# Side-chain replacements in a nanobody modelled against 6-phosphogluconolactonase

The target is 6-phosphogluconolactonase from Heyndrickxia.

Target sequence: MQVGEFAKLVNASKDTIRHYEEMKLLKPKWNKNRKDYQEKEVNDFQVIIELKEMGLSLKDIQLLFELKEKVGCGQVELFQGVYKKLIDQLDAVQKEEEILRRRKQALETQAKIIKGYL

Starting nanobody, numbered sequentially along the chain: QVQLVESGGGSVQAGGSLRLSCAASGYTSSIRIMGWFRQAPGKEREGVAALYVSNGITYYADSVKGRFTVSLDNAKNTVYLQMNSLKPEDTALYYCAARELLGFGNFLPKLYQYWGQGTQVTVSA

In silico complex, binder last:
Amino acid sequence: MQVGEFAKLVNASKDTIRHYEEMKLLKPKWNKNRKDYQEKEVNDFQVIIELKEMGLSLKDIQLLFELKEKVGCGQVELFQGVYKKLIDQLDAVQKEEEILRRRKQALETQAKIIKGYL
Amino acid sequence: QVQLVESGGGSVQAGGSLRLSCAASGYTSSIRIMGWFRQAPGKEREGVAALYVSNGITYYADSVKGRFTVSLDNAKNTVYLQMNSLKPEDTALYYCAARELLGFGNFLPKLYQYWGQGTQVTVSA
Repeated sequence: MQVGEFAKLVNASKDTIRHYEEMKLLKPKWNKNRKDYQEKEVNDFQVIIELKEMGLSLKDIQLLFELKEKVGCGQVELFQGVYKKLIDQLDAVQKEEEILRRRKQALETQAKIIKGYL
Repeated sequence: QVQLVESGGGSVQAGGSLRLSCAASGYTSSIRIMGWFRQAPGKEREGVAALYVSNGITYYADSVKGRFTVSLDNAKNTVYLQMNSLKPEDTALYYCAARELLGFGNFLPKLYQYWGQGTQVTVSA
């Protein structure tokens, strides 16, 4: 399919698609001087979105896609790389969660005190 | 745990149509991909069609593209496979499958955690 149909299918702008191509996250083949987006590109786009939603950077996603190209999707080396990035992101999210927990407690305490003056 | 129950299998003549259903129950909120696999006698299980639950994006094996359509009814937690222009080579045991794993290797059976019992599709010449 051409880029217009692909963009509609994955619910993304053409600019986002071009950006991912520049980062080598999407590598559509050429057919008669036009880019041809196929099922591989649809799946790759979806994997990018899933990893972004978990908070991975585009640089980390790029590293994982480079690893995928080298070793293949069913290989333990890819899963080791994905695991490492997921654990790093989990550690970062846990630190943010602790900050938010402390903030929530402070707000609860102050609101309770102020309510007593109303 | 997720439980998957297929239905809608049967026998048809070549050129016919069937619609398979897969009802998902249990702890389904973590499912990311639902799909259909098939296994003909003496062959390995192969991917047919799959669907991302979050946004309804679909993908198909080349052998069924343009003939089969996968869809999801979120209200019923039910995935469908509409099979049109059926050929004798589509004869197989069809399995519904689901996974919590993100979409790397979307047609690799080992990456799917939940499986239905299978429903037979037989296409006669």

All structures and outcomes described here come from computational prediction, and none has been measured in an experiment.

## Thr58Lys and Leu111His

With Thr58Lys and Leu111His together, predicted binding to the target is lower than for the starting design. In CDR2, Thr58 only grazes the target's Glu39 and Val42, and lysine finds no lasting partner. In CDR3, histidine keeps the contact that Leu111 makes with the target's Phe79, although a more polar ring may suit this hydrophobic neighbour less well. Nearby packing also shifts, with the binder's Phe104 exchanging target Val82 for Leu78. The loss cannot be assigned to either replacement alone.

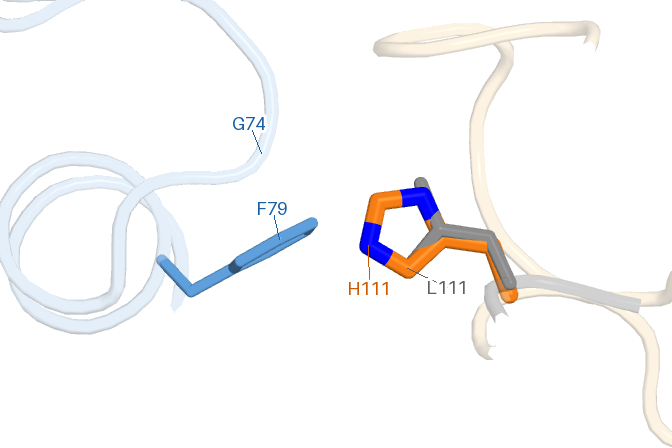
Leu111His beside the target's Gly74 and Phe79, with the old side chain in gray, the new one in orange and target residues in blue. Here and below, any dashes link polar atoms that lie close in one sampled model; a bond that most other predictions lack is treated as absent in the text.

## Leu102Pro

The Leu102Pro form is predicted to perform far worse than the best design so far, which is still the starting nanobody. Leu102, in CDR3, rests against Glu50, Leu51 and Met54 on a target helix. With proline, no reliable bound arrangement emerges, so its contacts cannot be described. Proline has less reach than leucine and restricts the backbone, and either property could disturb the fit.

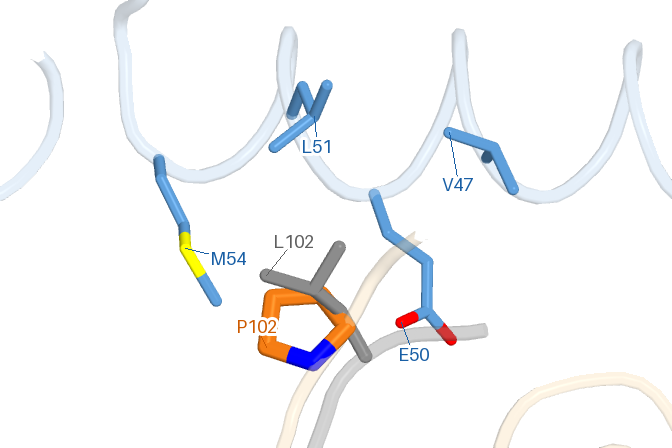
Leu102Pro with the target's Val47, Glu50, Leu51 and Met54.

## Gly103Leu

Once Gly103Leu is introduced, the binder is expected to hold the target more loosely. The backbone of Gly103, in CDR3, hydrogen-bonds to the target's Glu50. Leucine gains a contact with target Leu51 but gives up that bond. The binder also loses the salt bridge from Arg32 to Glu50 and the packing of Leu102 on Met54. A bulky side chain here probably displaces the loop, and the glycine is retained.

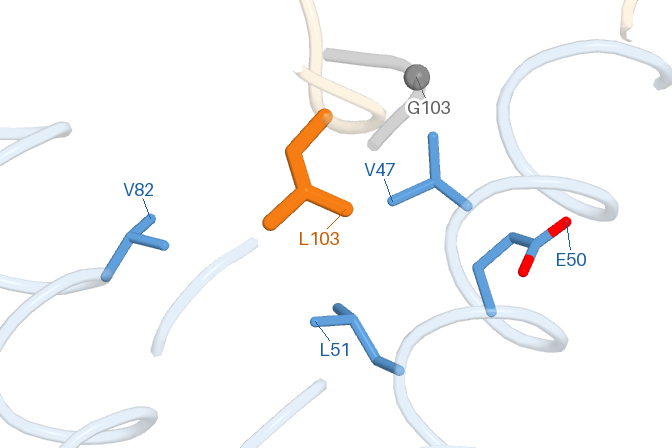
Gly103Leu with the target's Val47, Glu50, Leu51 and Val82.

## Phe104Trp and Phe107Tyr

Together, Phe104Trp and Phe107Tyr are predicted to enhance affinity. Both lie in CDR3. Phe104 sits among the target's Val47, Leu51, Lys68 and Val82. The larger tryptophan keeps Val47 and Lys68, trades the other two for Phe65, Cys73 and Leu78, and hydrogen-bonds to Asp44, which phenylalanine cannot do.

Phe107 has no persistent partner, whereas tyrosine, with its added hydroxyl, hydrogen-bonds to the target's Glu39. The salt bridge from the binder's framework Lys65 to that glutamate disappears. Either replacement could account for the gain, and both are carried forward.

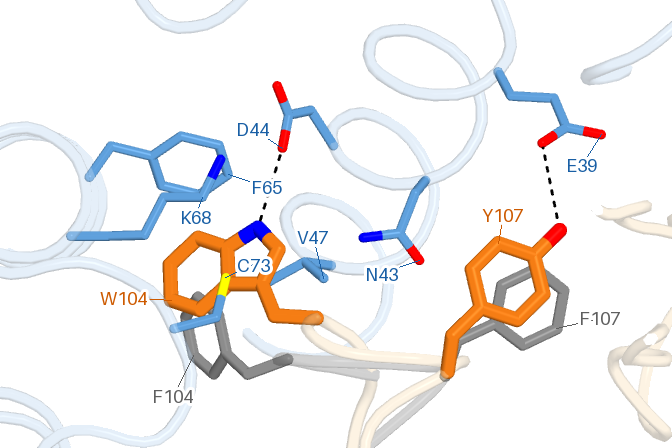
Phe104Trp and Phe107Tyr with target residues including Glu39, Asp44, Val47, Phe65 and Lys68.

## Leu108Phe

The predicted effect of Leu108Phe on binding is essentially neutral. Leu108, in CDR3, touches Cys73 in a target loop, and phenylalanine extends this contact to the adjacent Gly74. The position seems to accept either hydrophobic side chain without rewarding the extra surface, so leucine stays.

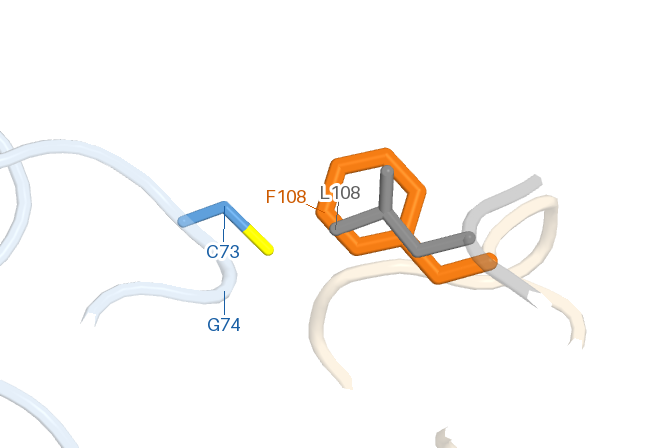
Leu108Phe beside the target's Cys73 and Gly74.

## Asn106Pro

For Asn106Pro, computed binding is higher than for the best design so far. Asn106, in CDR3, hydrogen-bonds to the target's Asn43. Proline lies against the same residue without that bond, and the backbone of the binder's Gly103 now hydrogen-bonds to Asn43 instead. The target amide thus keeps a polar partner while gaining a nonpolar neighbour, which may explain the improvement. Pro106 is carried forward.

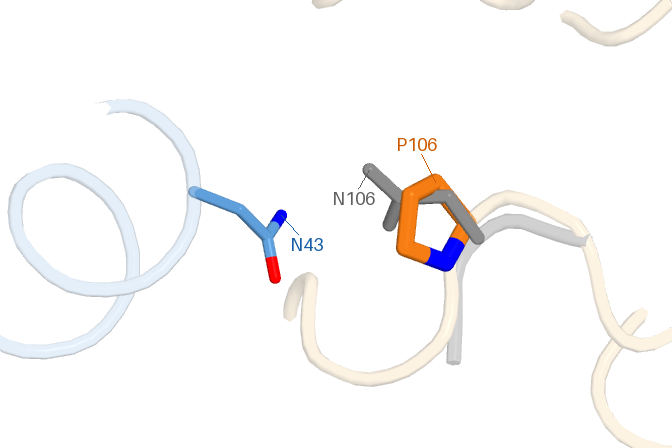
Asn106Pro beside the target's Asn43.

## Pro106Leu

In the prediction, the Pro106Leu form performs on a par with the best design so far. Leucine, like proline, lies against the target's Asn43. The binder's Tyr52 gains a hydrogen bond to that residue, while Tyr107 loses its packing on Glu39. Because a flexible leucine serves about as well, the earlier gain probably owes more to nonpolar contact than to the rigidity of proline. Pro106 remains.

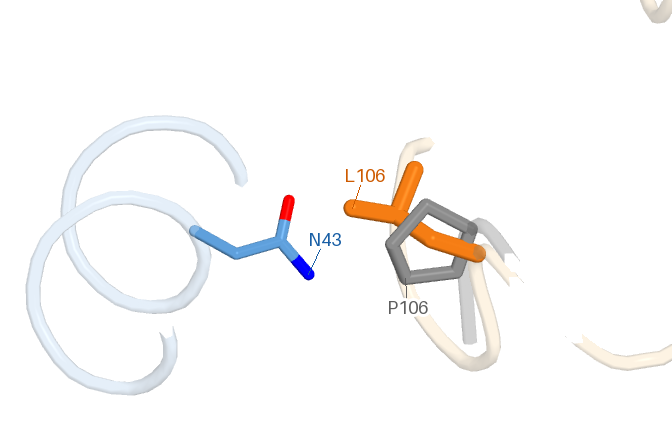
Pro106Leu beside the target's Asn43.

## Gly103Ala

With Gly103Ala, the binder is expected to bind much as before. Alanine preserves both backbone hydrogen bonds, to the target's Asn43 and Glu50. Set against the leucine result in an earlier design, this suggests that there is room for a methyl group but not for a large branched side chain. Glycine is kept.

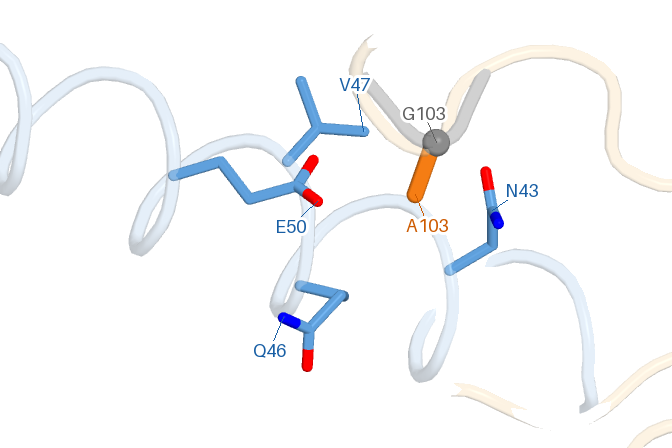
Gly103Ala with the target's Asn43, Gln46, Val47 and Glu50.

## Leu102Phe and Trp104Phe

The combination of Leu102Phe and Trp104Phe is predicted to reduce affinity sharply. In the best design so far, Leu102 touches only the target's Glu50, and phenylalanine adds Val47, Leu51, Met54 and Val82. At position 104, the smaller ring keeps Val47, Phe65, Lys68 and Leu78 but no longer reaches Leu64 or Cys73. Broader contact at 102 does not make the pair favorable, although this variant alone cannot show which replacement is responsible.

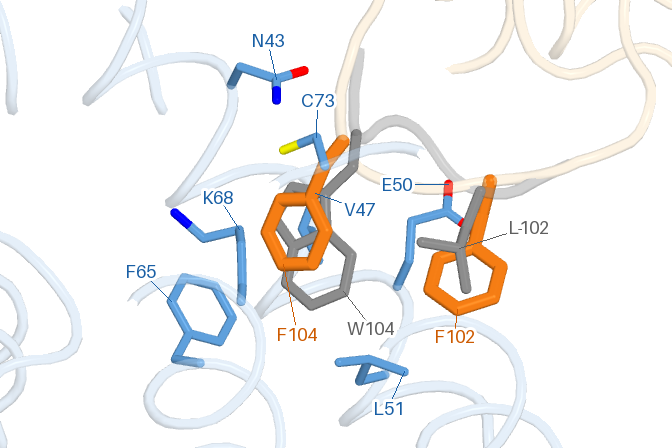
Leu102Phe and Trp104Phe with target residues including Val47, Glu50, Leu51, Phe65 and Lys68.

## Asn55Asp and Tyr59Arg

For Asn55Asp with Tyr59Arg, both in CDR2, the predicted outlook for binding is strongly negative. Aspartate retains the hydrogen bond that Asn55 makes to the target's Gln46. Tyr59 lies across target Glu39, Val42 and Asn43. Arginine still packs on the first two, forms a salt bridge with Glu39, and hydrogen-bonds to its backbone and to Asn43.

Elsewhere, the binder gains some polar contacts but loses the hydrogen bonds from Tyr52 to Glu50, from the Tyr60 backbone to Glu39 and from the Gly103 backbone to Asn43. Its Asp62 also comes close to the like-charged Glu39. These disruptions may outweigh the new bonds, and neither replacement is kept.

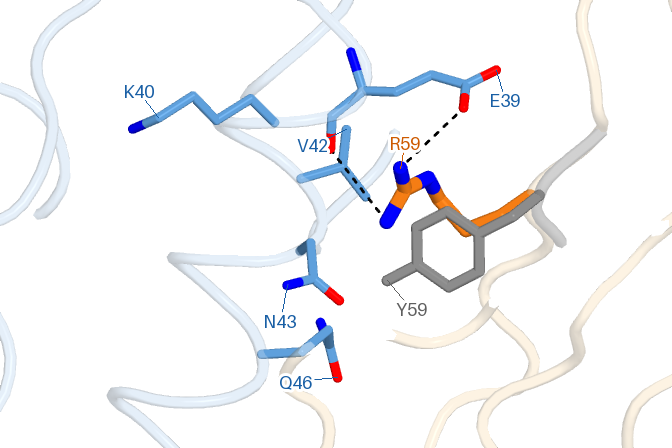
Tyr59Arg with the target's Glu39, Lys40, Val42, Asn43 and Gln46.

## Trp104Phe

For Trp104Phe alone, predicted binding is much lower. Phenylalanine keeps the target's Val47, Lys68 and Leu78 and picks up Val82, but it loses Leu64, Phe65 and Cys73. The binder's Tyr107 also stops packing on Glu39, while its Lys65 regains the salt bridge there. The larger indole ring appears to fill this mostly hydrophobic pocket better, and tryptophan stays. This reversal could by itself explain the result with Leu102Phe, leaving the effect of Phe102 unresolved.

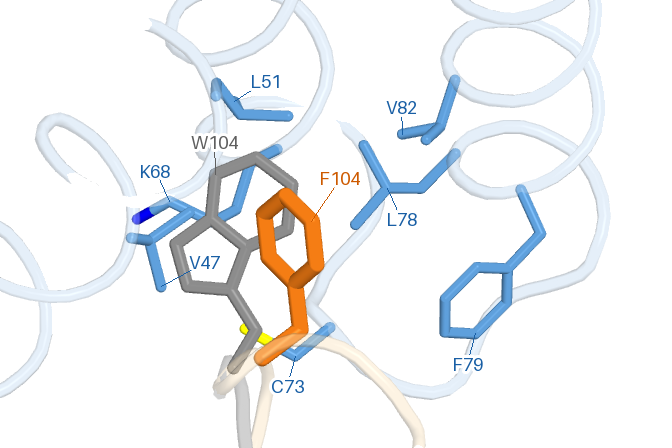
Trp104Phe with target residues including Val47, Lys68, Cys73, Leu78 and Val82.

## Tyr59Arg

On its own, the Tyr59Arg form is predicted to fare far worse than the best design so far. Arginine again forms a salt bridge with the target's Glu39 and hydrogen-bonds to its backbone and to Asn43. Again the binder's Tyr52 bonds to Asn43 in place of Glu50, and this time Tyr107 loses its packing on Glu39.

Asn55Asp is therefore not needed to produce a large loss. The flat tyrosine ring probably fits this helical surface better than a flexible charged chain, even one that complements the local charge, and Tyr59 is retained.

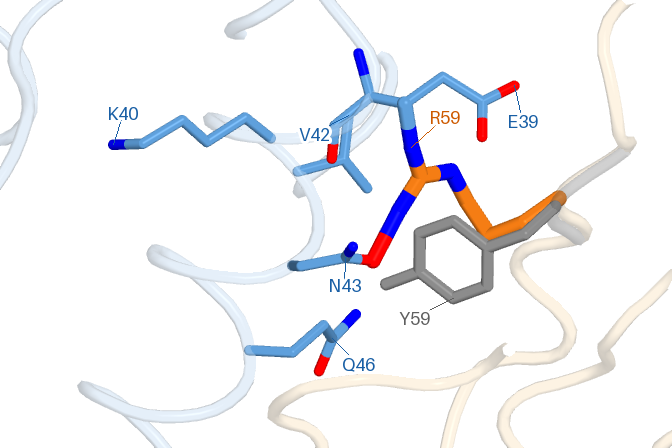
Tyr59Arg with the target's Glu39, Lys40, Val42, Asn43 and Gln46.

## Tyr52Arg

Once Tyr52Arg is introduced, the binder is predicted to grip the target more tightly. Tyr52, in CDR2, rests on the target's Gln46 and Glu50 and hydrogen-bonds to the latter. Arginine keeps the Gln46 contact, forms a salt bridge with Glu50 and hydrogen-bonds to Asn43, although the binder's Tyr59 loses touch with Val42. Its length and positive charge seem well suited to linking these polar residues along successive helical turns. Arg52 is carried forward.

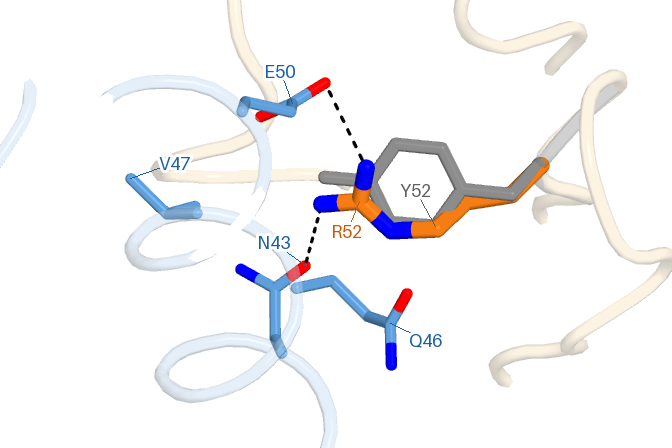
Tyr52Arg with the target's Asn43, Gln46, Val47 and Glu50.

## Arg32Asn

In the modelled complex, Arg32Asn is a roughly affinity-neutral change. Arg32, in CDR1, forms a salt bridge with the target's Glu50, and asparagine substitutes an uncharged hydrogen bond. With the binder's Arg52 already paired to this glutamate, a second positive charge may add little. Arg32 nevertheless remains in the design.

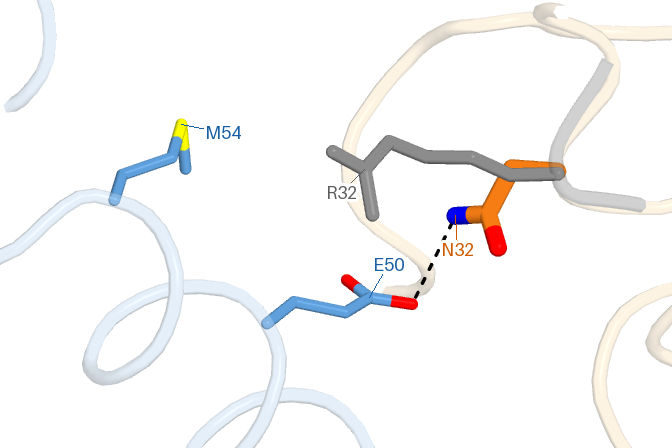
Arg32Asn beside the target's Glu50 and Met54.

## Tyr107Gln

The binding outlook for Tyr107Gln is computed to be strongly unfavorable. Tyr107 both packs on and hydrogen-bonds to the target's Glu39, whereas glutamine makes no stable contact. The binder's Tyr59 and Tyr60 also lose their contacts with Glu39. A restored salt bridge from its Lys65 and new packing of Ile57 on target Leu9 do not compensate. Hydrogen-bonding capacity alone seems insufficient without the reach and rigidity of the ring, and tyrosine stays.

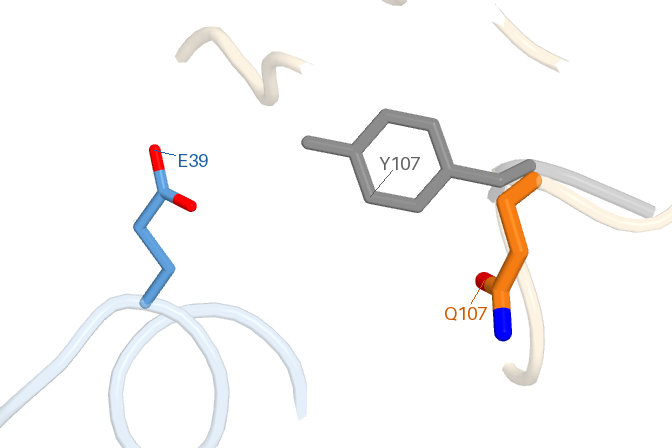
Tyr107Gln beside the target's Glu39.

## Leu102Gln

For Leu102Gln, modelled binding is much lower. Leu102 now lies against the target's Leu51, while glutamine contacts Glu50 instead. The binder also loses the Arg32 salt bridge to Glu50, the Gly103 backbone bond to Asn43 and the packing of Trp104 on Leu64. Taken with the proline result, this suggests that an extended hydrophobic side chain at 102 helps to seat CDR3. Leucine is kept.

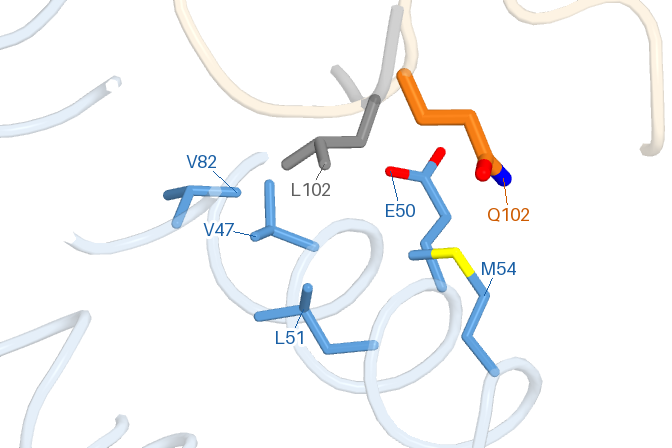
Leu102Gln with the target's Val47, Glu50, Leu51, Met54 and Val82.

## The design with Tyr52Arg, Phe104Trp, Asn106Pro and Phe107Tyr

The best design overall carries these four replacements. It is predicted to bind far better than the starting nanobody, and its interface is modelled with confidence.

Final sequence: QVQLVESGGGSVQAGGSLRLSCAASGYTSSIRIMGWFRQAPGKEREGVAALRVSNGITYYADSVKGRFTVSLDNAKNTVYLQMNSLKPEDTALYYCAARELLGWGPYLPKLYQYWGQGTQVTVSA

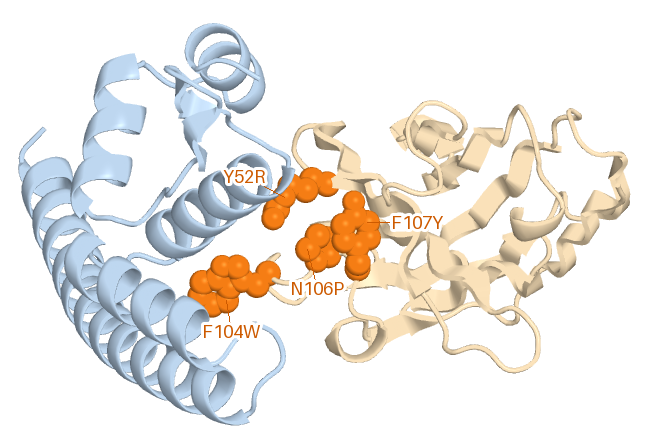
The whole final complex, with the target in pale blue, the binder in pale orange and the side chains that differ from the start as orange spheres.

The predictions favor a binder whose CDR3 covers the target's hydrophobic surface. Position 104 prefers tryptophan, which reaches target Val47, Leu64, Phe65, Lys68, Cys73 and Leu78, and position 102 is well served by leucine against Leu51. Between them, position 103 should stay as small as glycine or alanine, with its backbone bonded to Asn43 and Glu50. Position 106 suits a nonpolar proline or leucine against Asn43.

Along the polar face of the same target helix, the predictions favor arginine at 52 to link Asn43 and Glu50, and tyrosines at 59 and 107 around Glu39. Positions 32 and 108 tolerate the alternatives tried. Further contacts, from the binder's Asn55 to Gln46, Lys110 to Gly74 and Leu111 to Phe79, are retained but not tested individually.

The changes to avoid, on these predictions, are proline or glutamine at 102, a bulky residue at 103, a smaller ring at 104, and loss of the ring at 59 or 107. Extra salt bridges to the target's Glu39 do not make up for those tyrosines.